Point mutations in a minibinder against an immunity protein 63 domain-containing protein

The target is an immunity protein 63 domain-containing protein from Chloroflexota.

Target sequence: MITLQELQFQVEELAKKIDAPAKFFPTFGMSKNDGTPNIEMNGKTYYYEAYDRDAVCIHRRTTRLPRLMYWIFENITHQMGFAYESAHRDPRVPLRKLAFQHQLELLEILQYQWRELREREIAEILDRHPYQYDLFQSKAE

Starting binder sequence: SEFEELMKEFKKKFGNQAKFLEDILYDYYKKYGEKEGVEYAKLQIEEQGPYVEDLMKSRASEDDKSKYSKYFDDLQ

Computed backbone of the complex, before any changes:
Amino acid sequence: MITLQELQFQVEELAKKIDAPAKFFPTFGMSKNDGTPNIEMNGKTYYYEAYDRDAVCIHRRTTRLPRLMYWIFENITHQMGFAYESAHRDPRVPLRKLAFQHQLELLEILQYQWRELREREIAEILDRHPYQYDLFQSKAE
Amino acid sequence: SEFEELMKEFKKKFGNQAKFLEDILYDYYKKYGEKEGVEYAKLQIEEQGPYVEDLMKSRASEDDKSKYSKYFDDLQ
């Protein structure tokens, strides 16, 4: 099991490949209590948790570093995708579509298996929350 | 302002788990002003509300026994 310092270094090095802003990173050992994920280690378990005003809002744990790394970068690329969509807003394209596409492109740069997993997750999300192609135009008025 | 009232409502409903939307709404408001910021915030709240609620539930707990954990068995 690696140290938090080694994990932070690996995250920072991998984030450089996609130019991820540091403001989207989790914390390593010291929670901000503002919804930002924090990483802790206890025994053989990695904890990926977020607190918002003392309420737990993310609670994930794993013994497997590759899964923790996916959670970290899925979260980072999720934020980058929505920032991209906001900066490239096209009212002819439903919300979330550009964000998810950008997220997948970033994950593919990091590891193709992360892209494949996220595609499956997004397909499940879209089954529950399909894109709404006409909603923006009527709601924007 | 109307934007500030919308952001108070947004924060009350979703908390900081939707920080990714909150940040882009403020950035959009700062760049394009009150009218466009309010329109974009209303759109995001309406369109993304159910997605954000679902996201909050999925992030609330996940462990090695989730249906996706098997995708990492071959990466070690």

All structures and outcomes described here are computed predictions, and none has been tested experimentally.

The first design, G15Y/S58D/S66H, performs about as well in silico as the starting binder, which remains the parent. Y15 rests against target A55 and C57, and D58 forms a salt bridge with target R128. However, binder position 66 loses its hydrogen bond to target R67, and binder N16 lets go of target D34, so gains and losses may cancel.

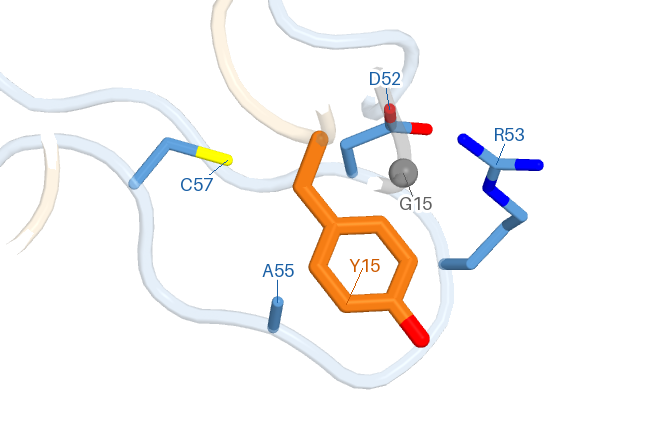
G15Y near target D52, R53, A55 and C57, with the old side chain in gray, the new one in orange and target residues in blue. Only one of the repeated predictions is pictured each time, with dashes for its possible hydrogen bonds; the text follows the consensus of the predictions, so the two can differ.

R59Q is predicted to be harmless but no improvement, and is not kept. Like arginine, glutamine at this helix 3 position lies against target I58 and bonds backbone to backbone with target H59. Removing a positive charge from beside target R60 brings no evident benefit.

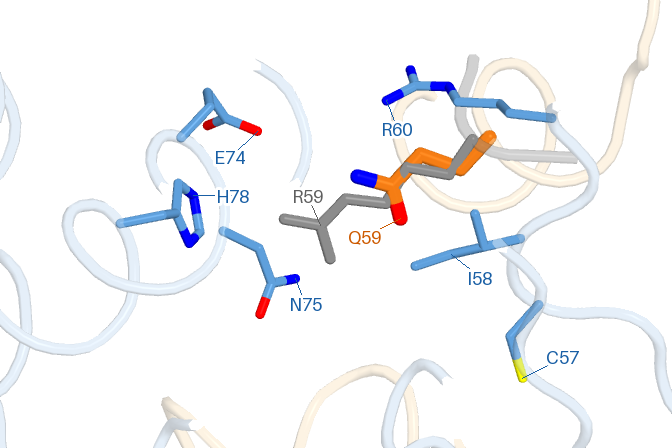
R59Q with target I58, R60, E74 and H78.

With S58A, predicted affinity is essentially unchanged and the parent stands. Serine and alanine both only graze target R60, suggesting that the hydroxyl contributes little.

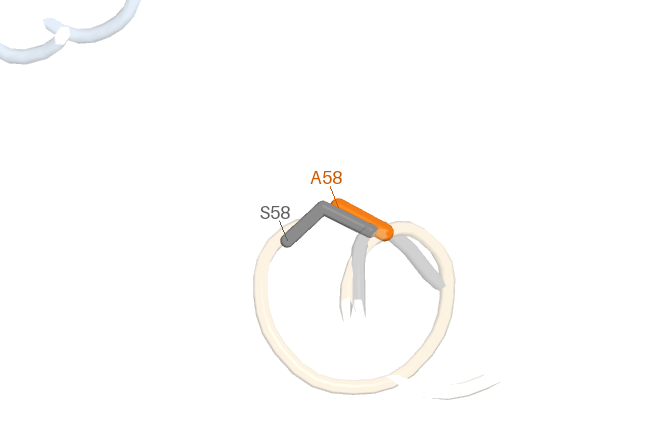
S58A, with no target residue near enough to be shown.

I24V outperforms the parent in silico and replaces it. In helix 2, isoleucine contacts target F82 and S86, whereas the smaller valine keeps only the S86 contact. The contacts do not explain this gain.

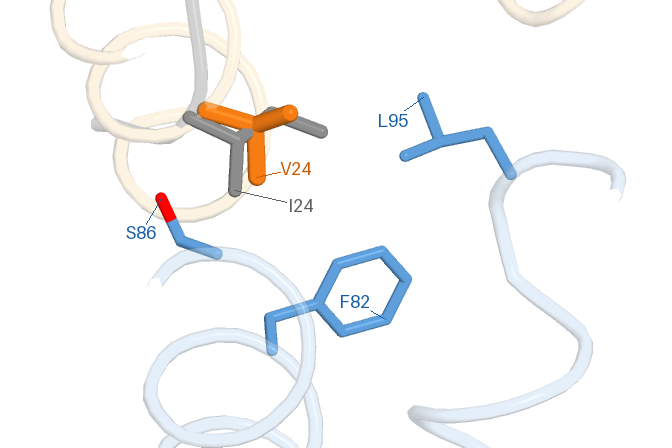
I24V with target F82, S86 and L95, the old binder superimposed on the new pose.

Predicted affinity rises with S61Y, which is carried forward. The loop serine hardly reaches target H59, but tyrosine lies against it, and the larger aromatic surface plausibly accounts for the gain. Nearby, the backbones of binder S58 and A60 gain hydrogen bonds to target R60 and H59, respectively.

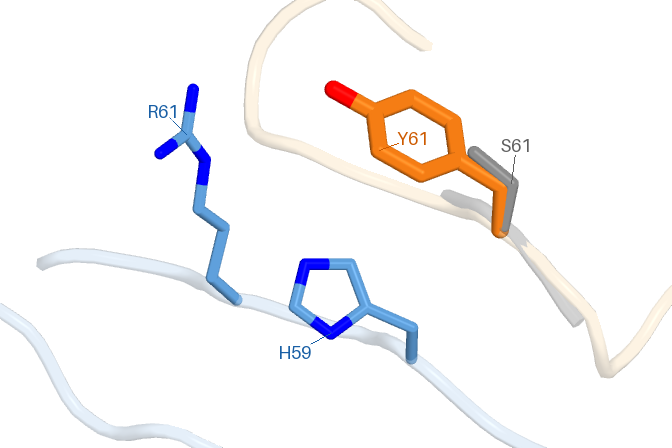
S61Y with target H59 and R61.

R59N gives a predicted loss and is dropped. In this parent, binder R59 forms a salt bridge with target E74. Asparagine keeps the contact with target I58 and hydrogen-bonds to target R60, but is uncharged and cannot replace the bridge. The starting binder lacks that bridge, which may be why glutamine is tolerated there.

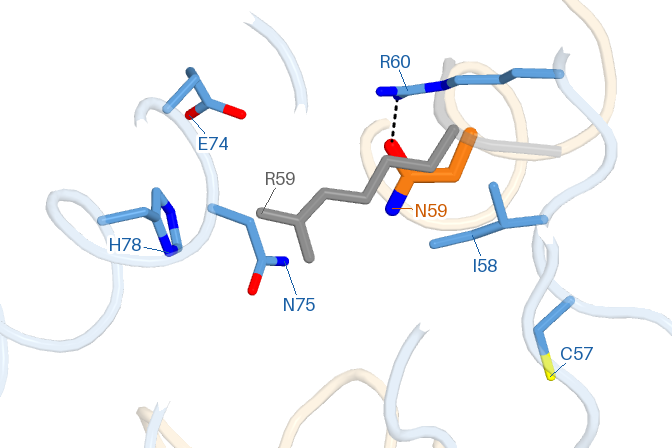
R59N with target I58, R60, E74 and H78.

M56I/S69A/Y71F is predicted to be helpful and becomes the parent. In helix 4, F71 gives up the tyrosine's hydrogen bond to the backbone of target Q113, but extends its packing from target Q113 and L117 to E116 and R120. A69 loses a backbone hydrogen bond to target R64, and I56, like the methionine, only brushes target C57. Broader packing of the ring along the target helix is a plausible cause, although no design separates the three mutations.

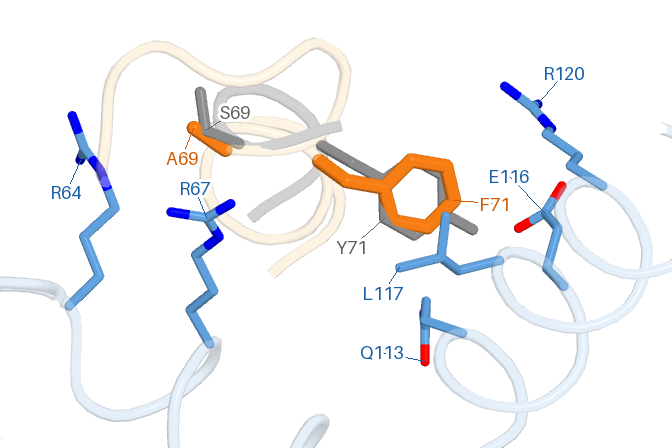
Y71F and S69A with target R64, R67, Q113, E116, L117 and R120.

L75V is neutral in silico and is not adopted. Near the binder's C-terminus, leucine and valine both rest on target Q113, so the shorter side chain appears sufficient.

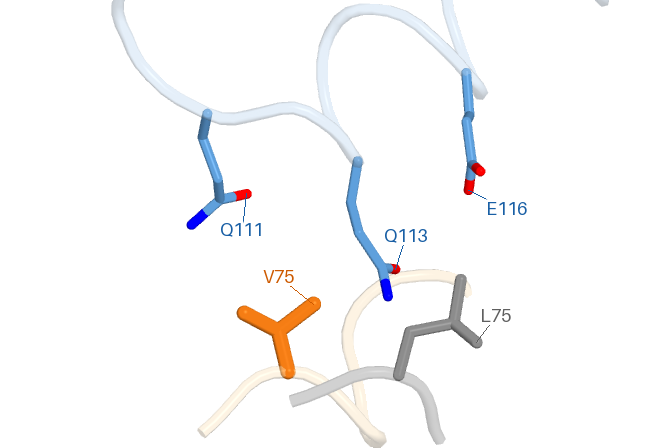
L75V with target Q111, Q113 and E116.

With K67E, predicted affinity falls, and the parent is retained. The loop lysine forms a salt bridge with target E124, whereas glutamate makes no lasting contact and is probably repelled. The neighboring binder Y68 also loses its packing against target R120 and E124.

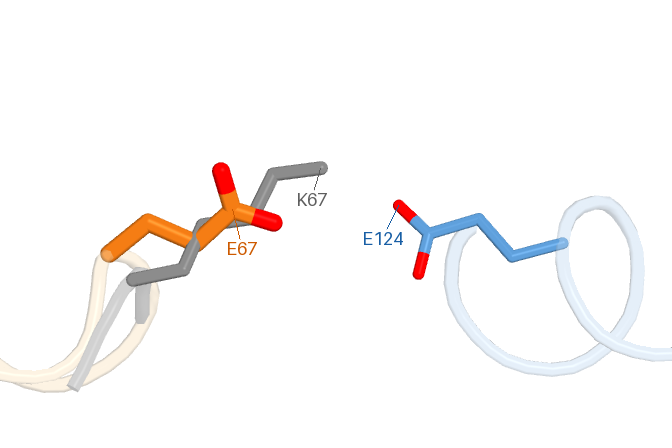
K67E with target E124.

Y40F leaves predicted affinity about level and is set aside. The ring still lies against target R89, but the hydrogen bond to that residue disappears with the hydroxyl. That bond therefore seems dispensable.

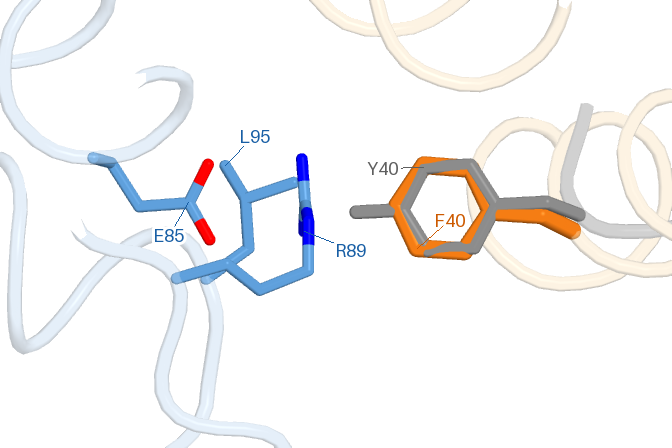
Y40F with target E85, R89 and L95.

E62D is predicted to be harmless, though it does not displace the parent. Aspartate preserves the salt bridge with target R67, the packing against target R60 and W71, and the backbone bond with target R61. The backbone bond with target H59 is lost, apparently at little cost.

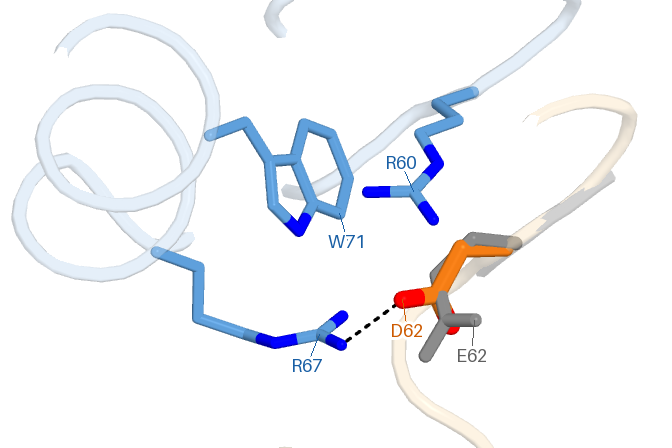
E62D with target R60, R67 and W71.

Y51G/L55I/K70R causes a large predicted loss and is discarded. Binder Y51 hydrogen-bonds to target H78 and nestles among target R96, F100 and I125, and glycine has no side chain to do either. I55 gains contact with target I125, R70 remains a positive charge beside target R64, and binder R59 loses contact with target I58. Removal of the tyrosine is the likeliest cause, perhaps compounded by glycine destabilizing helix 3, but it is not tested alone.

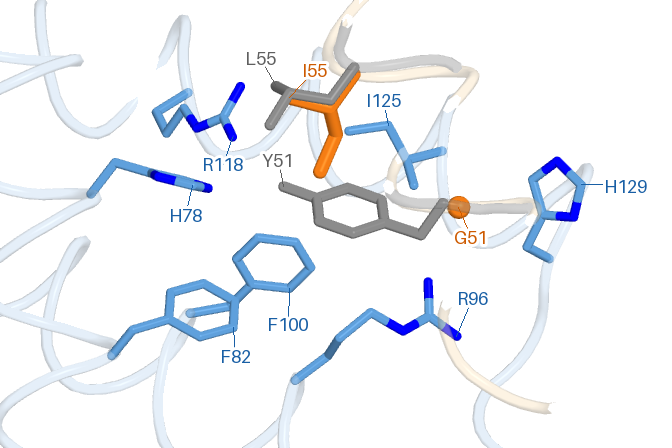
Y51G and L55I with target H78, F82, R96, F100, I125 and H129.

Predicted affinity decreases sharply with R59Y, so arginine stays. Tyrosine gains a hydrogen bond to target R128 but forfeits both the salt bridge with target E74 and the packing against target I58. Glutamine and asparagine both keep that packing, which may explain why they cost less.

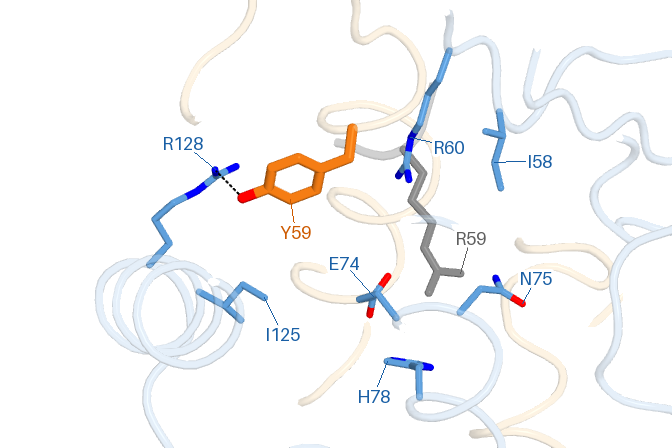
R59Y with target I58, R60, E74 and R128.

A60K makes no appreciable difference in silico and is not kept. This position bonds to target H59 through the backbone, which lysine does just as alanine does. Binder E62 loses its own backbone bond to target H59, again without an evident penalty.

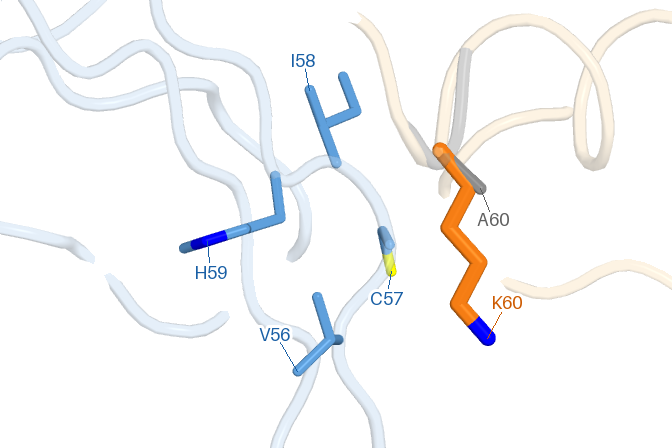
A60K with target V56, C57, I58 and H59.

Y40L/L55F/D73A underperforms the parent in silico and is dropped. L40 still touches target R89 but no longer hydrogen-bonds to it, F55 gains contact with target H78, and A73 loses the salt bridge with target R64. Binder R59 also loses contact with target I58 and sits near the like charges of target R60 and R118. Since Y40F is tolerated, the missing hydrogen bond is an unlikely cause, but the lost ring, the lost bridge and the changes around binder R59 cannot be told apart.

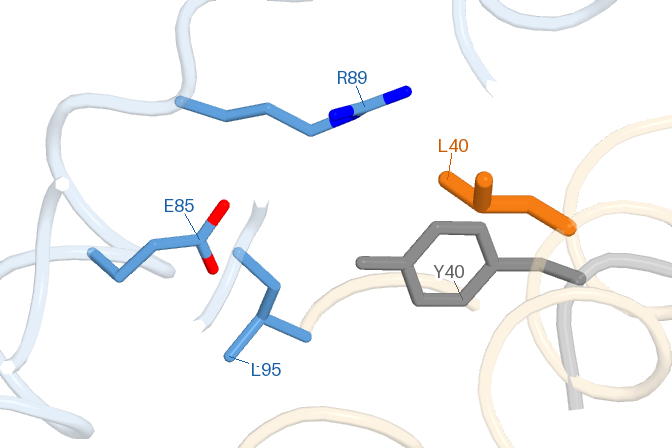
Y40L with target E85, R89 and L95.

S58D alone yields neither a predicted gain nor a loss, and the parent stands. Aspartate keeps the backbone hydrogen bond to target R60 and adds a salt bridge with target R128. Binder D54 already pairs with that arginine, so another acid may add little.

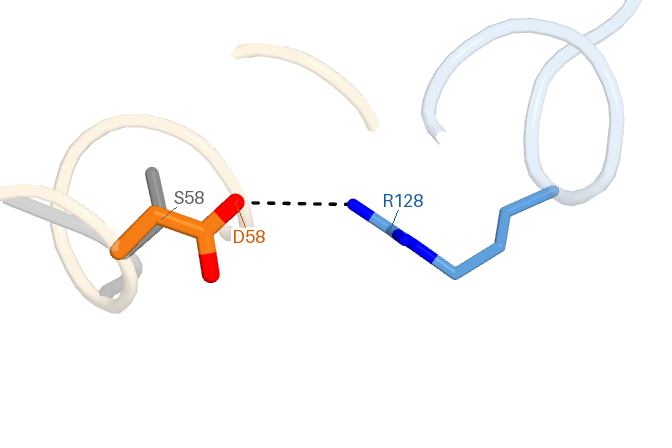
S58D with target R128.

The best design is I24V/M56I/S61Y/S69A/Y71F. It far outperforms the starting binder in silico, and its interface is predicted with confidence.

Final binder sequence: SEFEELMKEFKKKFGNQAKFLEDVLYDYYKKYGEKEGVEYAKLQIEEQGPYVEDLIKSRAYEDDKSKYAKFFDDLQ

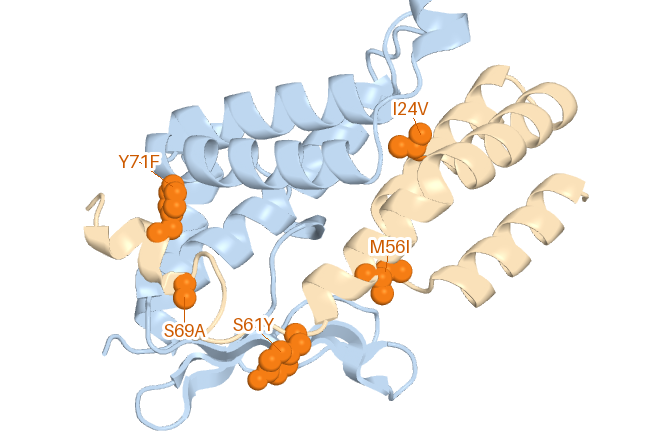
The final complex, with the target in pale blue, the binder in pale orange and side chains that differ from the start as orange spheres.

Against this target, the predictions favor aromatic side chains at several separate patches: binder Y51 among target H78, R96, F100 and I125, binder Y61 against target H59, and probably binder F71 along target Q113 to R120. Only Y61 is supported by a mutation made alone. Binder F20, Y68 and F72 also pack against the target but are never varied, and valine is preferred to isoleucine at binder position 24 for no clear reason.

The predictions also favor complementary charges: binder R59 reaching target E74 while resting on target I58, binder K67 facing target E124, and possibly binder D73 facing target R64. Either acid at binder position 62 suits target R67, and substitutions at binder positions 58, 60 and 75 are tolerated without benefit. The changes to avoid, by these predictions, are reversing the charge at position 67, placing asparagine or tyrosine at position 59, and most likely removing the ring at position 51.